# A nanobody against a Plasmodium berghei Cir/Yir/Bir protein

The surface covered by this nanobody combines a helical face, rich in aromatic and aliphatic side chains, with an acidic loop. It belongs to a putative Cir/Yir/Bir variant antigen of Plasmodium berghei. All structures here are predicted, and every binding outcome is computed from them rather than measured.

Target sequence: MDINISHMSKFYKLLKLLCDMDTSYNNENSSQALEHAKAFADEYQKLLNDDNNIDNSSYNKVLLVLSNYYNNFEKGRSYNGTSINLSP

Starting nanobody: QVQLVESGGGLVQPGGSLRLSCAASGFTFSNHRMSWVRQAPGEGFEWVSSISRRGRTGDGDSAKGRFTTSRDDAKNTLYLQMSNLQPEDTGVYYCATMLTDSRGLLRHSWGQGTQVTVSS

Numbering is sequential along each chain, not by an antibody scheme. Initially, the binder's CDR3 lies across the target helix bearing Tyr44 and Leu48, while CDR2 meets the loop containing Asp51, Ile54 and Asp55. Each variant changes the best design so far and is compared with it.

## Ser50 to Met and Leu99 to Val

Computed binding goes down with these changes in CDR2 and CDR3. Met50 keeps serine's contact with target Ile54 and reaches Asn60, while Val99, like leucine, only grazes target Gln45. Binder Thr100 loses its hydrogen bond to Gln45, but neutral variants lose it too, so the cause is unclear.

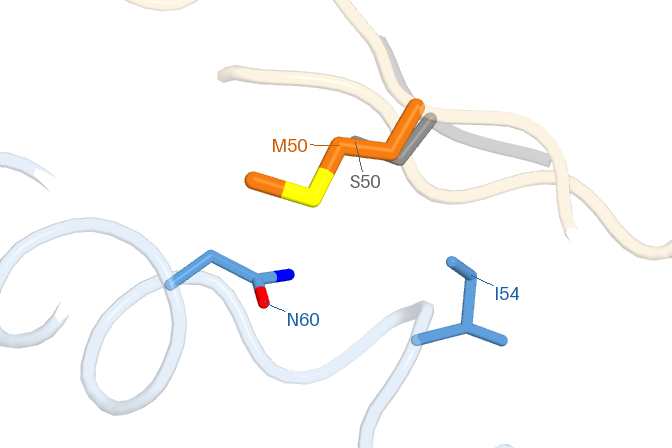
Ser50 to Met beside target Ile54 and Asn60, with the old side chain gray, the new one orange and target residues blue. Throughout, dashed lines are the polar contacts of just the one model drawn; the description keeps to bonds found in a majority of the models.

## Leu99 to Phe

This change is predicted to be neutral. The larger ring still only brushes target Gln45, and binder Thr100 gives up its hydrogen bond there without evident cost.

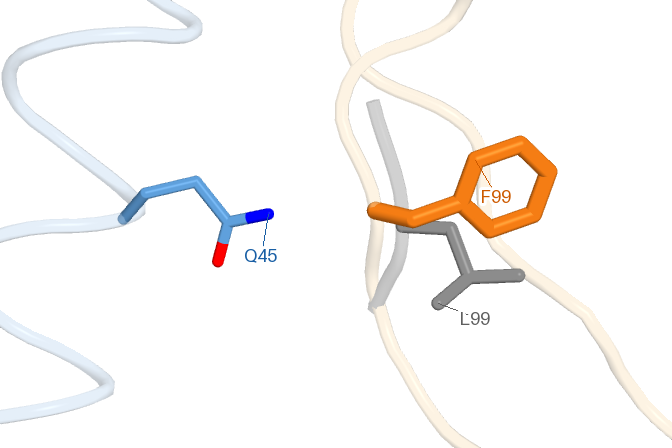
Leu99 to Phe near target Gln45.

## Arg33 to Tyr and Ser109 to Leu

Computed binding holds steady. In CDR1, Tyr33 retains arginine's packing against target Leu48 and Ile54 and its hydrogen bond to Asn60, but not the bond to the Leu48 backbone. Position 109 in CDR3 makes no lasting contact with either side chain.

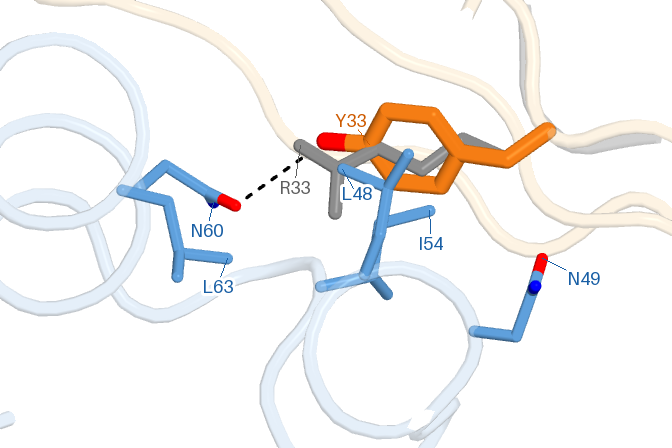
Arg33 to Tyr among target Leu48, Ile54 and Asn60.

## Met98 to Phe and Thr100 to Leu

Together these CDR3 changes are predicted to be neutral. Phe98 keeps methionine's contacts with target Tyr44 and Leu48 and adds Ser67, but loses a backbone hydrogen bond to Gln45. Leu100, lacking a hydroxyl, rests against Gln45 instead of bonding to it. Gains and losses may cancel.

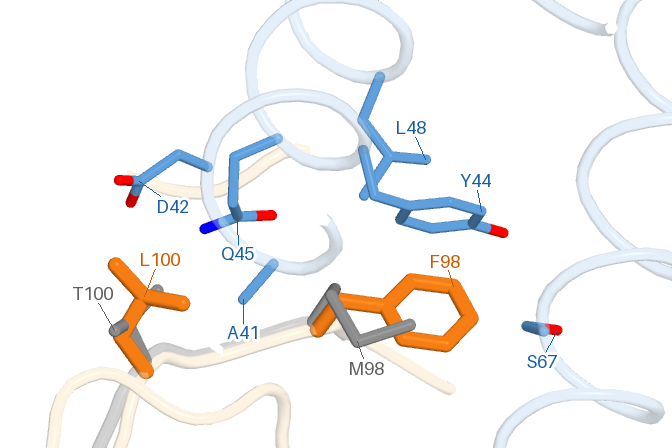
Met98 to Phe and Thr100 to Leu with target Tyr44, Gln45, Leu48 and Ser67.

## Asp101 to Ile and Leu106 to Tyr

This CDR3 pair is predicted to be deleterious, and the binder cannot be placed reliably. Asp101 only skimmed target Asn85, whereas Leu106 sat among target Phe40, Ala41, Tyr44, Gln45 and Tyr70. A hydroxyl may suit that largely hydrophobic pocket poorly, although neither change is isolated.

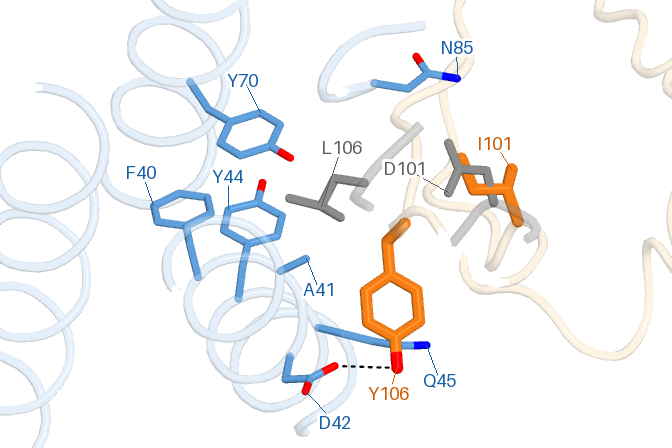
Leu106 to Tyr and Asp101 to Ile with target Phe40, Tyr44, Tyr70 and Asn85.

## Ser109 to Thr

Computed binding is essentially unchanged. Neither side chain engages the target consistently, and the hydrogen bond from binder Thr100 to target Gln45 again proves dispensable.

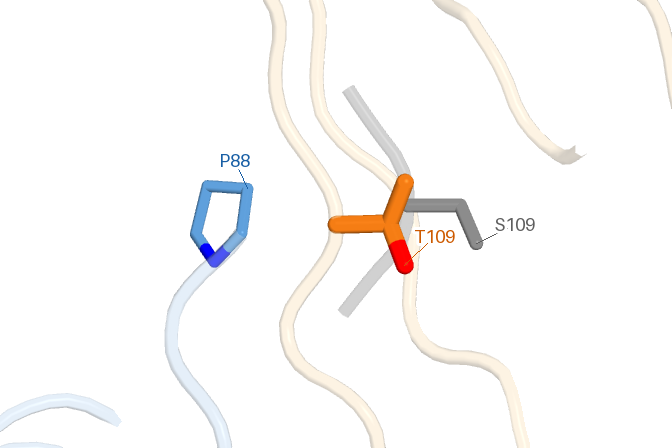
Ser109 to Thr with target Pro88.

## Ser52 to Leu and Thr57 to Gly

Computed binding goes down sharply, leaving no dependable model of the complex. Ser52 lay against target Ile54, and Thr57 lightly touched Ile54 and Asp55. Leucine might crowd this loop, or glycine might loosen CDR2.

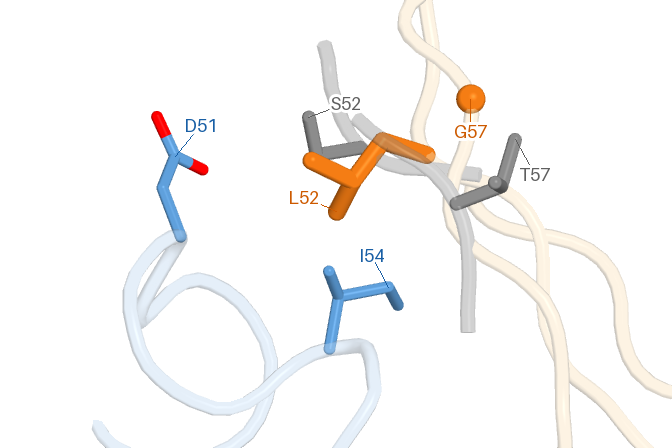
Ser52 to Leu and Thr57 to Gly near target Asp51 and Ile54.

## Arg54 to Asp

This charge reversal in CDR2 is predicted to be neutral. A salt bridge to target Asp51 gives way to like charges close together, but binder Arg53 takes over the bridge, which probably compensates.

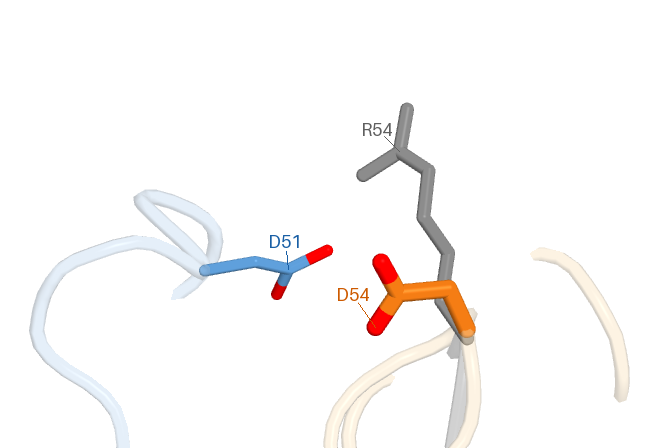
Arg54 to Asp beside target Asp51.

## Arg56 to His and Gly58 to Gln

The prediction for this CDR2 pair is strongly deleterious, with an uncertain binding position. Arg56 had hydrogen bonded to the target's Asp51 backbone, leaned on Ile54 and formed a salt bridge with Asp55; Gly58 scarcely met the latter two. Either replacement could be responsible.

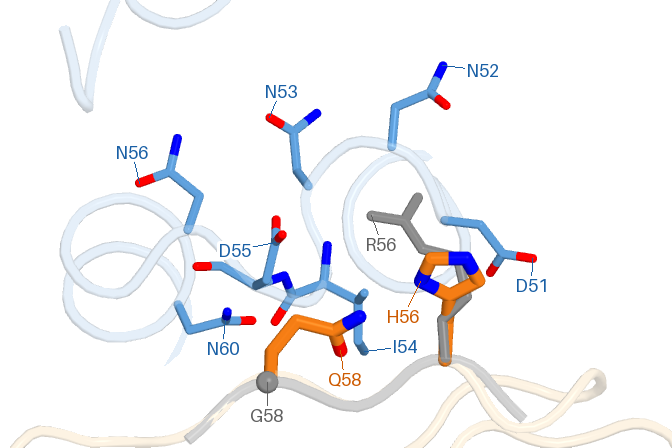
Arg56 to His and Gly58 to Gln, laid onto the earlier design's pose, near target Asp51, Ile54 and Asp55.

## Gly58 to Phe

Computed binding stays level. The ring covers target Ile54, Asp55 and Ser57, and binder Arg33 and Arg53 gain hydrogen bonds to target Asn49. However, binder Trp47 leaves Ser57 and Thr100 releases Gln45, suggesting an even exchange.

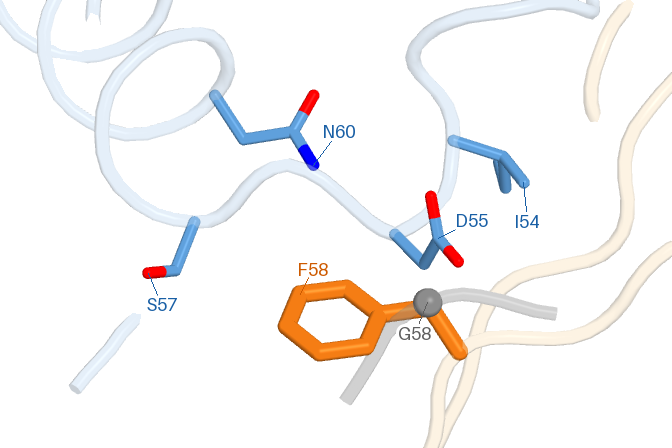
Gly58 to Phe against target Ile54, Asp55 and Ser57.

## Arg56 to Met

The change is predicted to be neutral. Methionine lies against target Asp51 and Ile54 without arginine's polar bonds, while binder Asp59 gains a backbone hydrogen bond to target Asp55. A positive charge therefore seems unnecessary here.

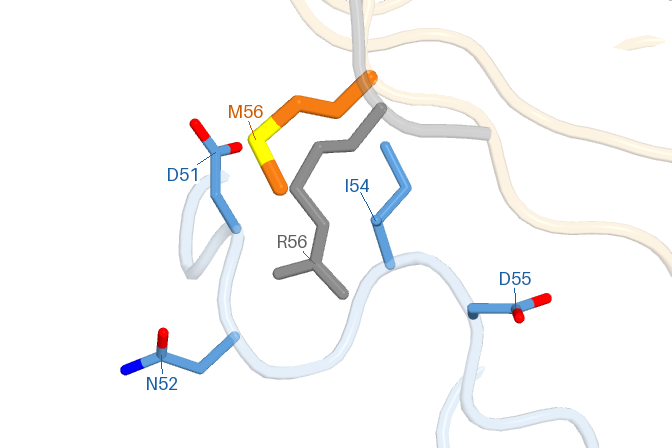
Arg56 to Met with target Asp51, Ile54 and Asp55.

## Gly58 to Tyr

Computed binding shows little movement. Tyrosine behaves like phenylalanine and also reaches target Asn60, but binder Trp47 now loses both Ser57 and Asn60. The ring appears to take over surface that the framework already covered.

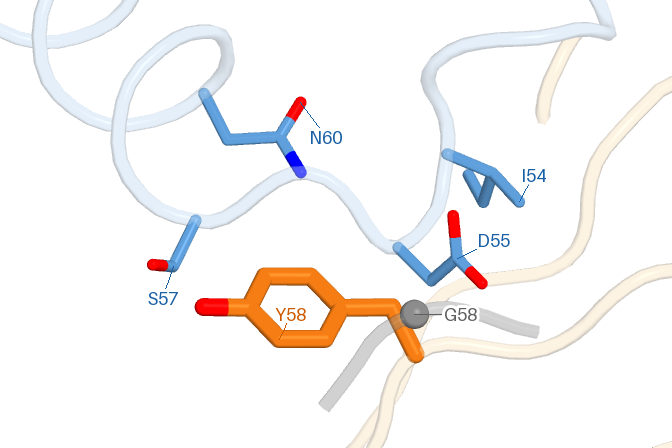
Gly58 to Tyr against target Ile54, Asp55, Ser57 and Asn60.

## Arg33 to His and Met98 to Phe

Computed binding goes up, and this variant replaces the starting design as the best so far. The shorter His33 touches only target Leu48, giving up Ile54 and arginine's hydrogen bonds. Phe98 lies against target Tyr44, Leu48 and Ser67, this time preserving the backbone hydrogen bond to Gln45. Fuller packing with that bond intact may help, but neither change is tested alone.

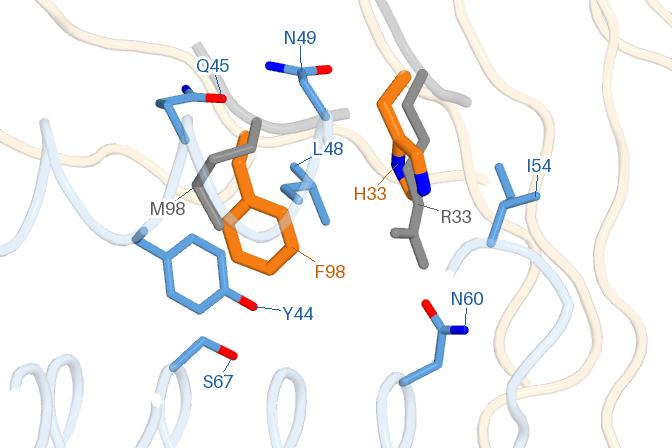
Met98 to Phe and Arg33 to His around target Tyr44, Gln45, Leu48 and Ser67.

## Arg56 to Leu

This change is predicted to be beneficial and is carried forward. In the design with His33 and Phe98, Arg56 merely rests against target Asp51 and Ile54, so there is no salt bridge to lose. Leucine keeps the Asp51 contact, while target Asp55 gains a backbone hydrogen bond from binder Asp59 and a salt bridge from framework Lys64. The benefit may come from those neighbors, since the Asp59 bond also appeared with the neutral Met56 but the Lys64 bridge did not.

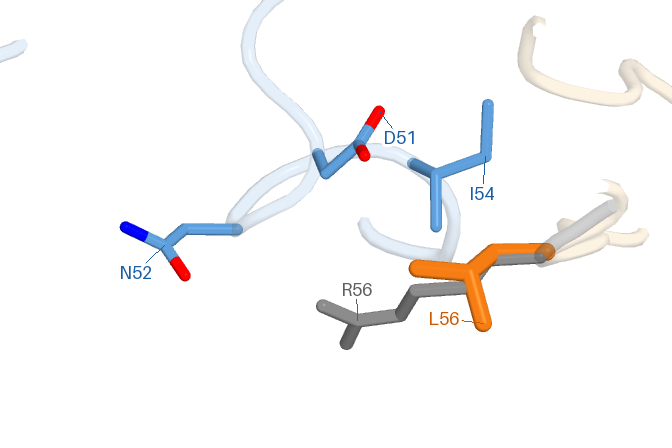
Arg56 to Leu near target Asp51 and Ile54.

## Leu106 to Phe

Computed binding remains about the same, so the change is not kept. Phenylalanine occupies the pocket of target Phe40, Ala41, Tyr44 and Tyr70, trading Gln45 for Ser67. The pocket evidently has room for a ring.

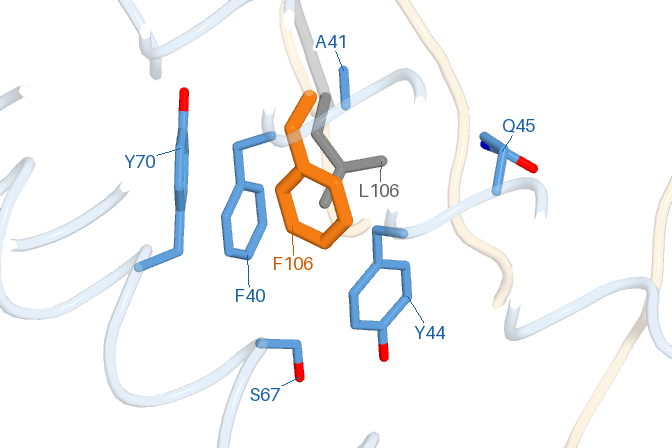
Leu106 to Phe among target Phe40, Ala41, Tyr44, Ser67 and Tyr70.

## Leu99 to Phe and Leu106 to Phe

Together these changes are predicted to be beneficial, and both join the best design so far. Phe106 sits as in the preceding variant, Phe99 hardly reaches target Gln45, and binder His33 gains a hydrogen bond to the target's Leu48 backbone. Each was neutral alone, Phe99 in the starting design. Phe99 may help shape CDR3, but its contacts do not explain the gain.

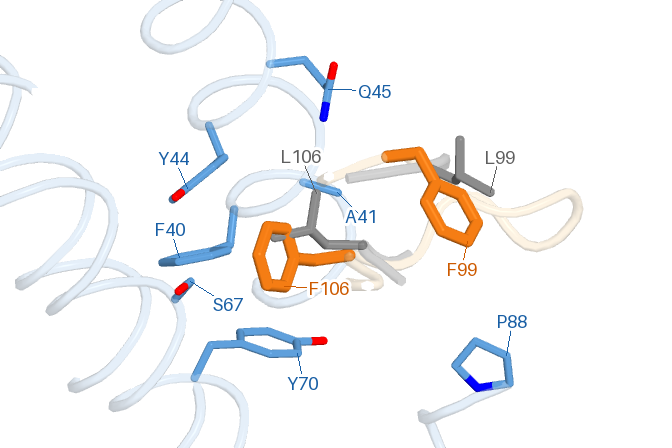
Leu106 to Phe and Leu99 to Phe with target Phe40, Tyr44, Gln45 and Tyr70.

## Asp59 to Thr

The predicted effect of this CDR2 change is neutral, and it is not retained. The hydrogen bond to target Asp55 survives, as expected for one made by the backbone. Binder Asp61 loses its salt bridge to target Lys61 with no apparent penalty.

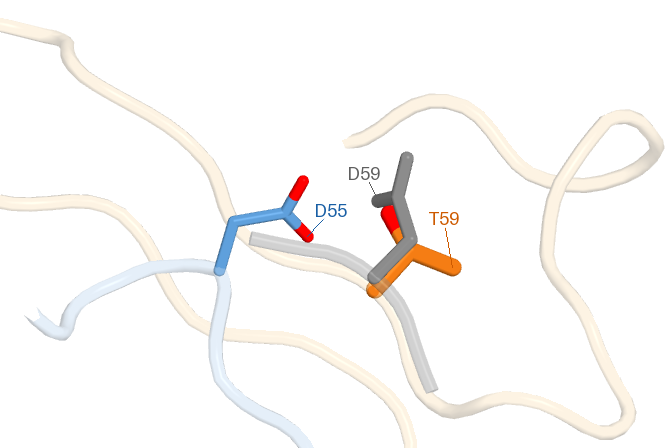
Asp59 to Thr beside target Asp55.

## Ser50 to Gln and Gly58 to Leu

Computed binding goes down steeply, and no trustworthy pose emerges. Ser50 only grazed target Ile54 and Asn60, as Gly58 did Ile54 and Asp55. Position 58 accepted rings earlier, while both variants enlarging position 50 fare worse. Crowding at position 50 is thus plausible but unproven.

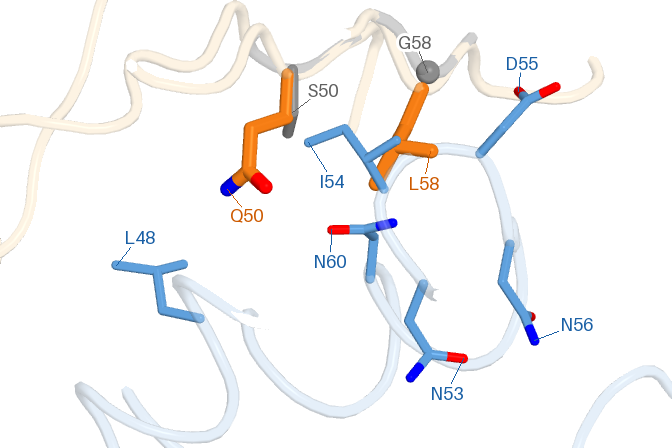
Gly58 to Leu and Ser50 to Gln, laid onto the earlier design's pose, near target Ile54, Asp55 and Asn60.

## What the target favors

The best design overall carries His33, Leu56, Phe98, Phe99 and Phe106. Its interface is modelled with confidence, and its predicted binding is far better than at the start.

Final nanobody: QVQLVESGGGLVQPGGSLRLSCAASGFTFSNHHMSWVRQAPGEGFEWVSSISRRGLTGDGDSAKGRFTTSRDDAKNTLYLQMSNLQPEDTGVYYCATFFTDSRGLFRHSWGQGTQVTVSS

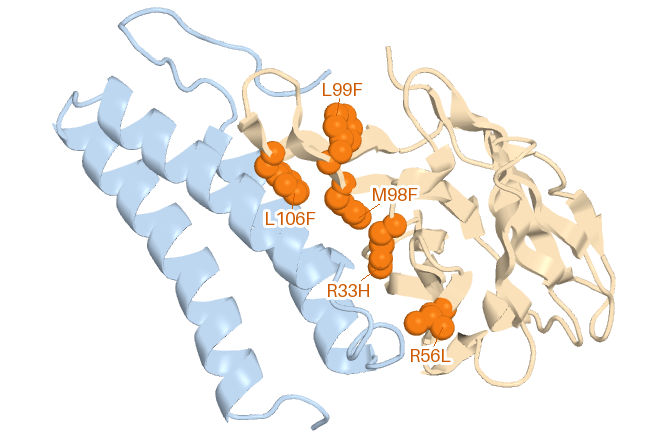
The final complex, with the target pale blue, the binder pale orange and side chains differing from the start as orange spheres.

The predictions favor hydrophobic CDR3 side chains on the helical face: phenylalanine at binder position 98 against target Tyr44 and Leu48, and phenylalanine at 106, paired with Phe99, in the pocket lined by target Phe40 and Tyr70. Binder His33 adjoins Leu48. Binder Leu105 and Arg107 extend the interface to target Leu86, and framework Trp47 covers target Ser57 and Asn60, although none of these three is varied.

At the target's acidic loop, the predictions favor leucine at binder position 56, with neighboring positive residues such as Arg54 and Lys64 pairing with Asp51 and Asp55. Changes at binder position 109 and rings at 58 offer no predicted gain. Larger side chains at 50 and 52, glycine at 57, His56 with Gln58, and Ile101 with Tyr106 are best avoided, though all of that evidence comes from paired changes.